# Substitutions in a nanobody against a bacterial DUF4160 protein

The starting design was a nanobody (VHH) modelled against a bacterial DUF4160 domain-containing protein, lying across the target's helices with CDR3 reaching the neighbouring loops and strands.

Target: MRLVKEIPHPHYLIQVHEYNGKYLLKITLDNYEQTFKIPVSDVVDLEQFTSRLSHEFWASCLKRFLTMREDYVQLINSQIP

Starting design: QVQLQESGGGLVQPGGSLRLSCAASGLPFNVPIGGWFRQAPGKEREFVAMILWNSWFTDYADSVKGRFTISRDNGKNTVYLQMDSLKPEDTAVYYCAAVQIKKVSGQPYLNLDSWGQGTQVTVSS

A model of the two together, with the target as the first chain:
């Protein structure tokens, strides 16, 4: 697995890795991570591809992170009889 | 210690309007992310709206788009939800949330993840 690119972002750690014919767009917040696995053959130009990741895309990631956090909290709380 | 207090709930007729407020105390300056969730009796809590600091980017659940507007005041830790054209389906306890994300050595954390106790909104004739 090779780090190909880091994308600056005020809220996330965003890294693009290359592994086994795919780009792994890895977005990290706290204990949670979202990864998009994109075949290299589907990407003509990585710089152009990543430049098109919109504010809406990152906002959608945040909504998923908040849901992941909520699910985690409920899972932990369910350990109490 | 962050404390969130919702207000503005109540009973309203279909087609009516309410404005919810969420005041935050114990926060440093500007909270970067504010949001609203709701939970109806016997249902799971659902996302309603959120707003991001500095971009004024907003997002809404499909069920409320065009009817609800989230906003915040300049430089204050207060988030609002203007609810227009209310329907019986909007009946729920509404919770506000405030989220701050901080990076330490390049690693992002949910430094603040606070929720209010909720305010009841009831829409019935």
């Amino acid at each position: 697995m090779r780090l190909v690119k880091e994308i600056p972002h005020p809220h996330y750690l965003i890294q693009v890795h290359e592994y086994n014919g795919k780009y792994l767009l890895k977005i990290t917040l706290d204990n949670y991570e979202q990864t998009f696995k994109i075949p290299v053959s589907d990407v003509v130009d990585l710089e152009q591809f990543t430049s098109r990741l919109s504010h809406e895309f990152w906002a959608s990631c945040l909504k998923r992170f908040l849901t992941m956090r909520e699910d985690y909290v409920q899972l932990i709380n369910s350990q109490i009889p | 210690q962050v404390q969130l207090q919702e207000s503005g709930g109540g009973l309203v007729q279909p087609g009516g309007s309410l404005r919810l407020s969420c005041a935050a105390s114990g926060l440093p300056f500007n909270v970067p992310i504010g949001g609203w969730f709701r939970q109806a009796p016997g249902k799971e809590r659902e996302f309603v709206a959120m707003i991001l600091w500095n971009s004024w980017f907003t997002d809404y659940a499909d069920s409320v788009k065009g009817r609800f507007t989230i906003s915040r005041d300049n430089g204050k830790n207060t988030v609002y939800l203007q609810m227009d054209s209310l329907k019986p389906e909007d009946t729920a306890v509404y919770y506000c949330a405030a989220v701050q994300i901080k990076k330490v050595s390049g690693q992002p954390y949910l430094n603040l993840d606070s929720w209010g106790q909720g305010t009841q909104v009831t829409v019935s004739s």

Numbering is sequential along each chain, not by an antibody scheme. Binder I33, F47, M50, F57 and V99 covered the target's helical surface from H55 to L66, while binder R45, D59 and D113 formed salt bridges with target E70, K63 and R69, respectively. In CDR3, I101, K103, P108 and L110 gripped the region around target Y12 and L29.

All structures and outcomes here are computed predictions that no experiment has verified.

## 1. Y109→A

Binder Y109, in CDR3, only grazed target L29 and D30. Upon its substitution with alanine, the complex was predicted to form far less readily. No reliable pose emerged. Such light contacts do not explain the loss, though the ring may have supported the loop's shape.

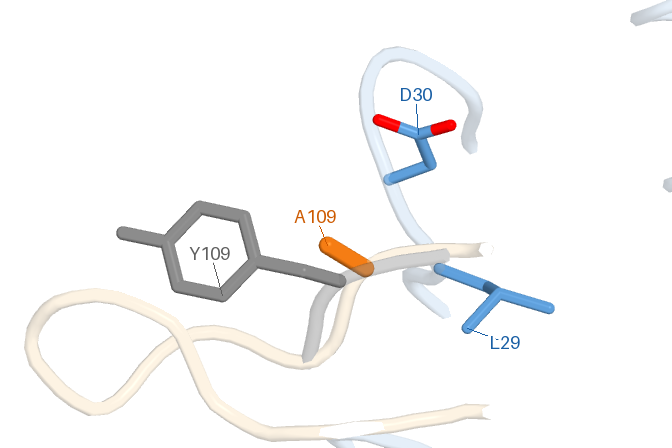
Y109→A near target L29 and D30, with the old side chain gray, the new one orange and target residues blue. In every panel, a dashed line is a polar contact in that particular model; the description keeps to bonds found in a majority of the models.

## 2. D113→P

In CDR3, D113 lay against target R69 in a salt bridge. The proline variant was predicted to bind about as well as the incumbent and was not kept. Proline only brushed R69, but the backbone of binder L110 and N111 gained hydrogen bonds to it, perhaps compensating.

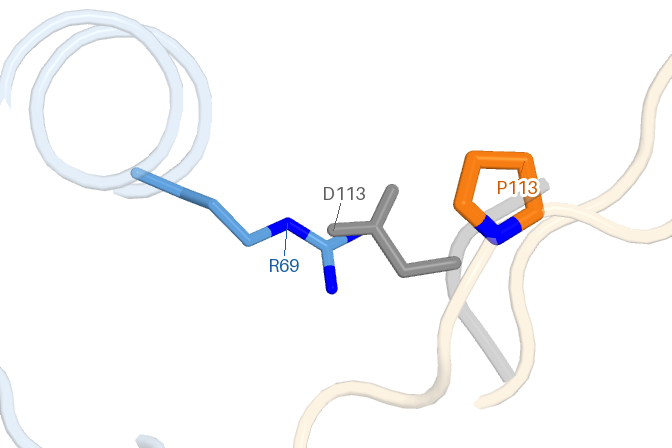
D113→P beside target R69.

## 3. F57→L and K103→H

F57 in CDR2 covered target H55, E56 and A59, while binder K103 hydrogen-bonded to the backbone of target H9 and Y12 and leaned on Y12. Together, the substitutions weakened predicted binding. The model found no dependable pose, and their separate effects could not be resolved.

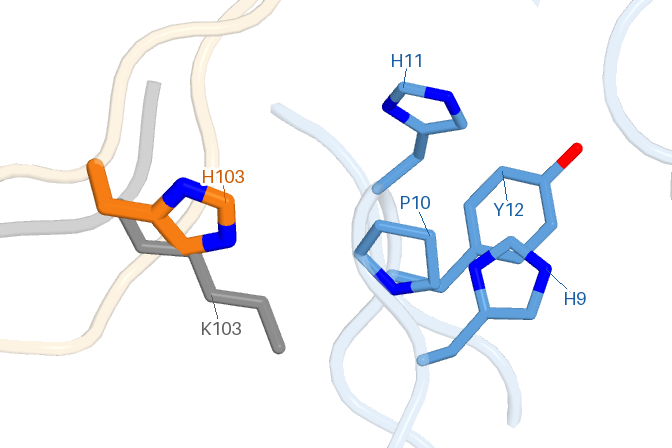
K103→H beside target H9 to Y12.

## 4. L52→I

L52 in CDR2 skimmed target H55 and L62. With isoleucine, the modelled complex formed about as readily, and the incumbent stayed. I52 settled against target A59 and L62, but the loss of binder M50's contact with A59 and binder R45's salt bridge may have offset this.

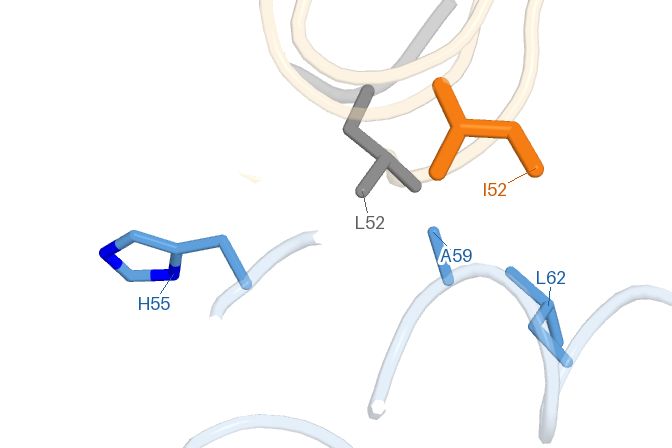
L52→I among target H55, A59 and L62.

## 5. S55→N

S55 in CDR2 had no lasting contact with the target. The asparagine variant was expected to bind much the same and was set aside. N55 also stayed free, which probably explains the tolerance.

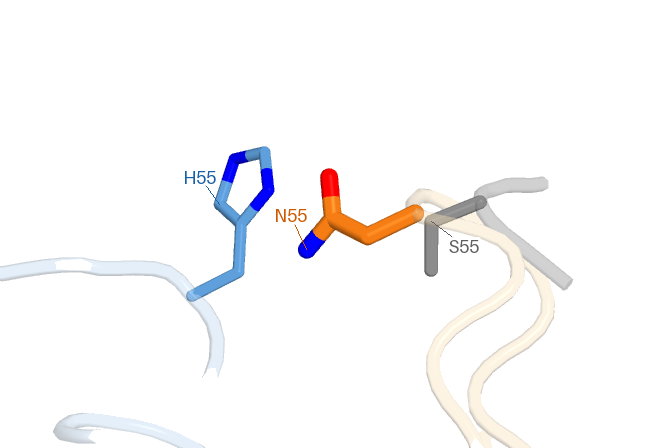
S55→N near target H55.

## 6. K103→Q

Binder K103 held the target loop at H9 and Y12. Glutamine weakened computed binding. It merely brushed target P10 and H11, losing both the hydrogen bonds and the packing. Lysine's longer, positively charged side chain probably suited the loop's backbone oxygens better.

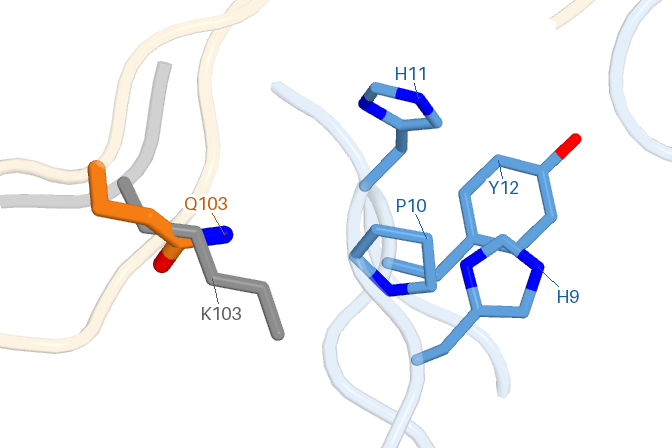
K103→Q beside target H9 to Y12.

## 7. I33→A

I33 in CDR1 rested on target L62. Upon its substitution with alanine, the complex was predicted to form more readily, and this variant became the incumbent. A33 hardly reached L62, but binder P32, F37 and E44 now met target H11, E70 and Q74, respectively. Removing bulk may have let the nanobody seat better.

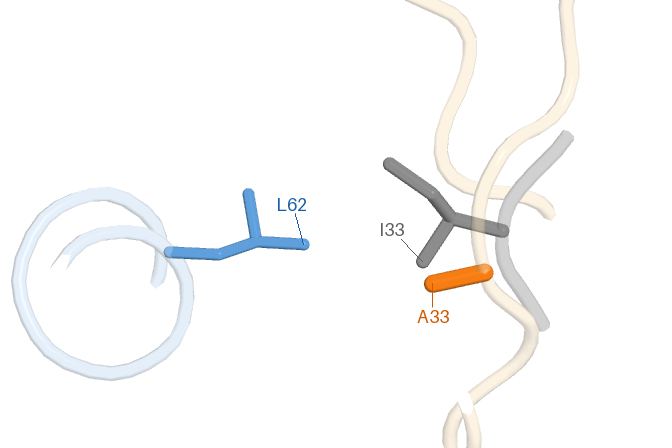
I33→A beside target L62.

## 8. P32→A and L52→M

In the incumbent, P32 in CDR1 touched target H11, and binder L52 touched target A59. The double variant was predicted to bind better, and both substitutions were carried forward. A32 kept its contact, while M52 reached target L62 as well as A59. Flexible methionine may fit this nonpolar patch well, though neither change was tested alone.

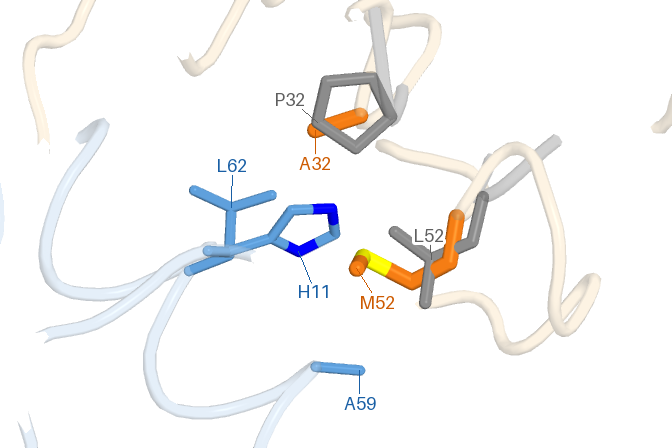
P32→A and L52→M with target H11, A59 and L62.

## 9. L112→W

L112 in CDR3 lay against target R69. Tryptophan greatly weakened predicted binding. It found no stable contact, and binder F37 and E44 lost their packing against target E70 and Q74. The ring was probably too bulky to take leucine's place.

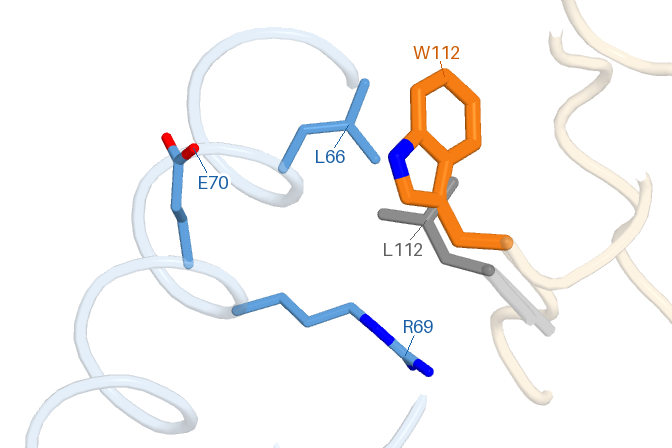
L112→W near target L66, R69 and E70.

## 10. K103→R and L112→E

Binder K103 engaged target H9 and Y12, and binder L112 met target R69. With both replaced, the modelled complex formed less readily. R103 kept the backbone hydrogen bonds but not the packing on Y12, while E112 made no persistent contact, despite a charge complementary to R69. Either loss could have mattered.

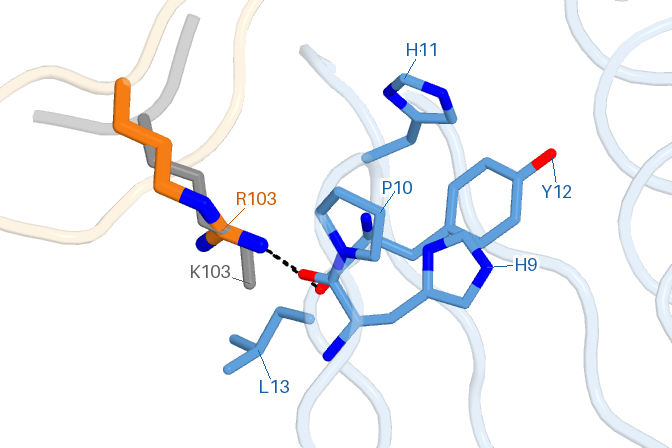
K103→R beside target H9 to L13.

## 11. K102→P and L112→E

K102 in CDR3 had no regular target partner, whereas binder L112 rested on target R69. This variant was predicted to bind far worse. The pose shifted, with P102 still free and E112 hydrogen-bonded to target N31 but close to the negative target D30. Charge repulsion or a proline-constrained loop may have contributed.

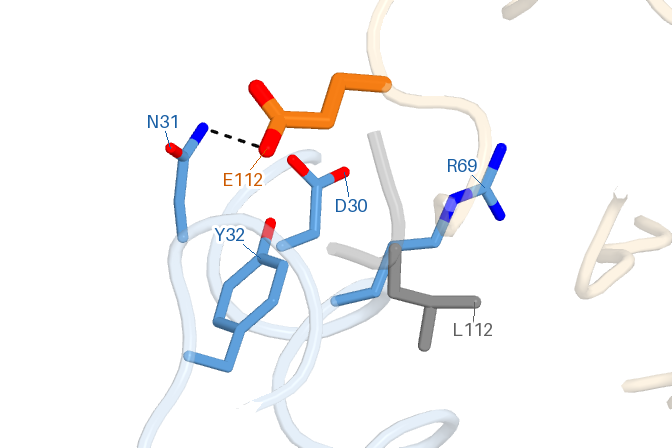
L112→E near target D30, N31, Y32 and R69, with the old binder laid onto the new pose.

## 12. F57→I and P108→I

Binder F57 touched target H55 and E56. Binder P108 nestled among target Y12, L13 and L29, with a backbone hydrogen bond to D30. The pair sharply weakened computed binding. I57 kept its contacts and added target A59, but I108 only skimmed target H11, L29 and D30. This suggests that proline's compact, rigid ring mattered, although its effect was not isolated.

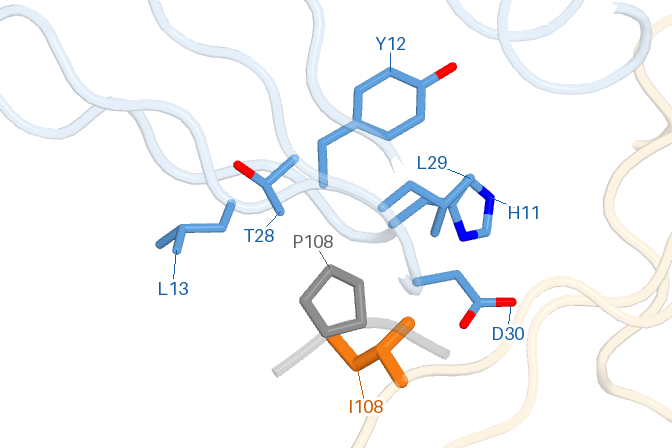
P108→I among target H11 to L13 and T28 to D30.

## 13. M52→Y and F57→Y

Binder M52 sat on target A59 and L62, and binder F57 on target H55 and E56. With tyrosine at both, the complex was predicted to form far less readily. Y52 kept methionine's partners and Y57 met target E56 and A59, but framework packing on target E70 and Q74 disappeared. The added bulk may have disturbed the seating.

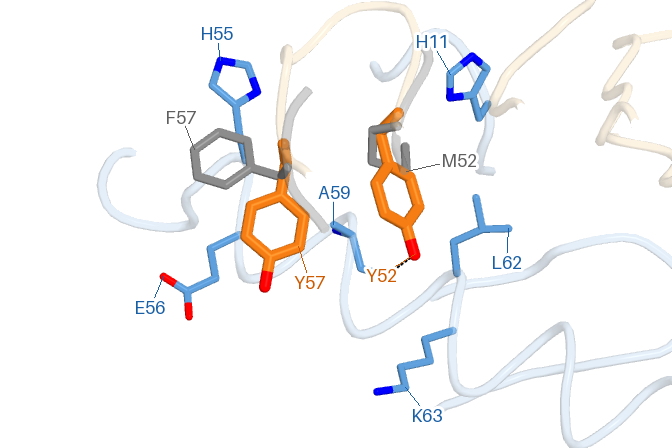
M52→Y and F57→Y near target H55, E56, A59 and L62.

## 14. S55→A and L110→V

Binder S55 now touched target H55. Binder L110 contacted target L29, D30 and R69, and its backbone hydrogen-bonded to D30. The variant was expected to bind far worse. No trustworthy pose was found. Valine may be too short to span those partners, but the alanine could also have contributed.

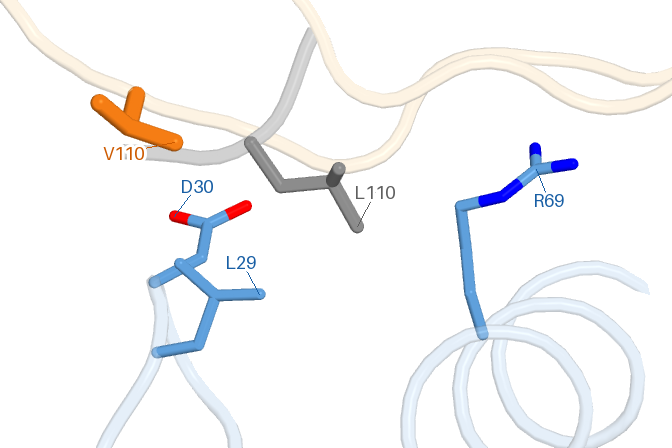
L110→V among target L29, D30 and R69.

## 15. S55→G

Binder S55 leaned on target H55. Glycine greatly weakened predicted binding. The contact vanished, and binder F47 moved from target L66 to T67. These modest changes hardly explain so large an effect, but glycine may have loosened CDR2.

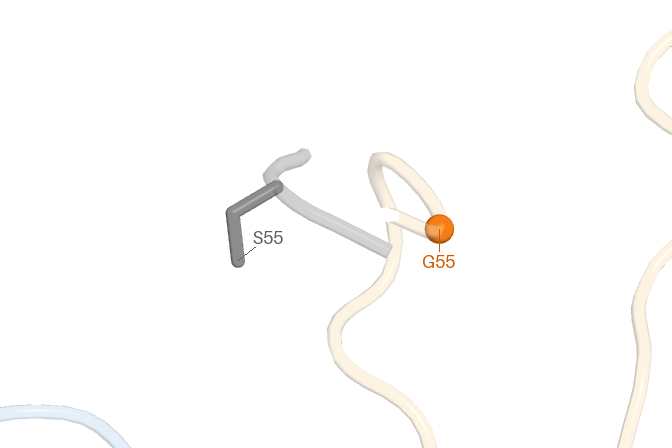
S55→G, with the old binder laid onto the new pose.

## 16. S55→E

The same serine, against target H55, was changed to glutamate. The modelled complex formed about as readily, so serine stayed. Binder E55 preserved the contact, suggesting room for a longer polar side chain.

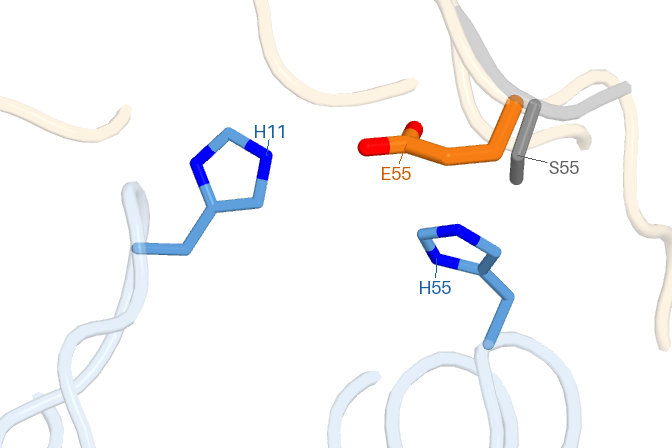
S55→E near target H11 and H55.

## 17. K103→R

Binder K103, bonded to the backbone of target H9 and Y12 and lying against Y12, was replaced alone. The arginine variant was predicted to bind worse. Again the hydrogen bonds survived and the packing did not, suggesting that lysine's shape mattered as well as its charge.

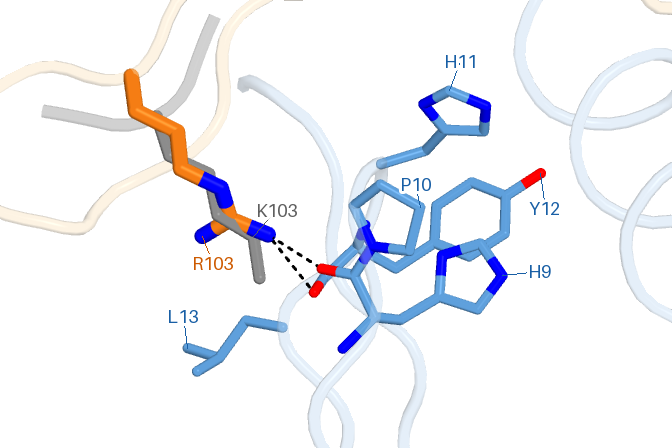
K103→R alongside target H9 to L13.

## 18. F57→T

Binder F57 lay over target H55 and E56. Threonine strengthened predicted binding and was carried forward. T57 sat against target E56 and A59, with no contact changes elsewhere. A small polar residue may suit this partly charged stretch of helix better than an aromatic ring.

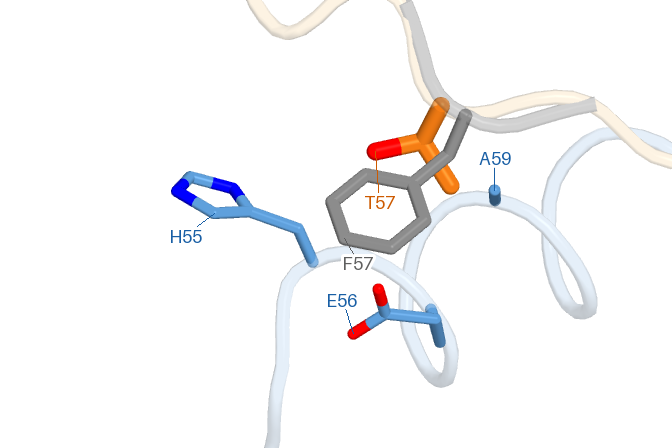
F57→T beside target H55, E56 and A59.

## 19. I101→V and L112→R

Binder I101 touched target H11 and L29, and binder L112 touched target R69. Upon both substitutions, the complex was predicted to form far less readily. V101 kept its partners, but R112 had none, and binder K103 lost its packing on target Y12. Repulsion between R112 and R69 is plausible, although valine's share is unknown.

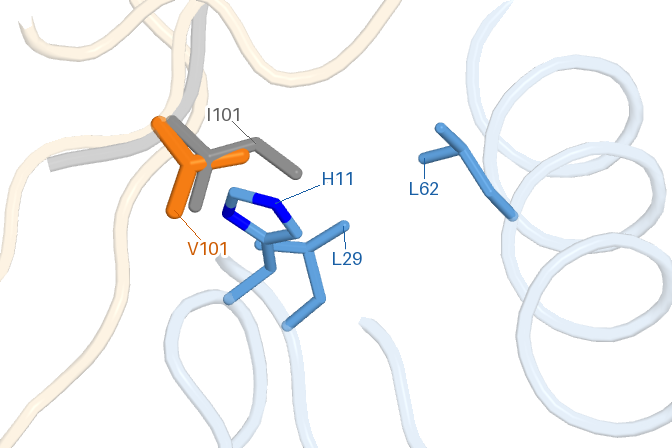
I101→V near target H11, L29 and L62.

## The best design and what the target favors

Variant 18, carrying P32→A, I33→A, L52→M and F57→T, was the best overall. It had a confidently modelled interface and was predicted to bind far better than the start.

Final design: QVQLQESGGGLVQPGGSLRLSCAASGLPFNVAAGGWFRQAPGKEREFVAMIMWNSWTTDYADSVKGRFTISRDNGKNTVYLQMDSLKPEDTAVYYCAAVQIKKVSGQPYLNLDSWGQGTQVTVSS

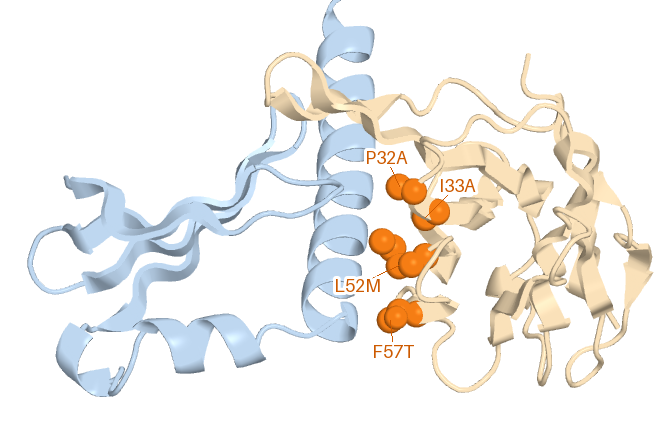
The final complex, with the target pale blue, the binder pale orange and side chains that differ from the start as orange spheres.

The predictions favor preserving the binder's CDR3: lysine at 103 for the target's H9 to Y12 loop, nonpolar I101, P108 and L110 around target L29, and leucine at 112 against target R69. They also favor keeping binder Y109, despite its sparse contacts. Evidence for binder positions 101, 108 and 110 came only from contacts and paired substitutions.

Against the target's helices, they favor modest bulk in the binder: alanine at 33, threonine at 57, a polar side chain at 55 and, as a pair, A32 and M52. Nonpolar binder F37, F47, M50 and V99 covered the surface around target L62 and L66. Salt bridges to target K63, R69 and E70 flanked it, although the one from binder D113 appeared dispensable.

The predictions argue against glycine at binder position 55, alanine at 109, tryptophan at 112, paired tyrosines at 52 and 57, and even conservative replacement of K103. Charged residues at 112 also looked unfavorable, though they were tried only alongside other changes.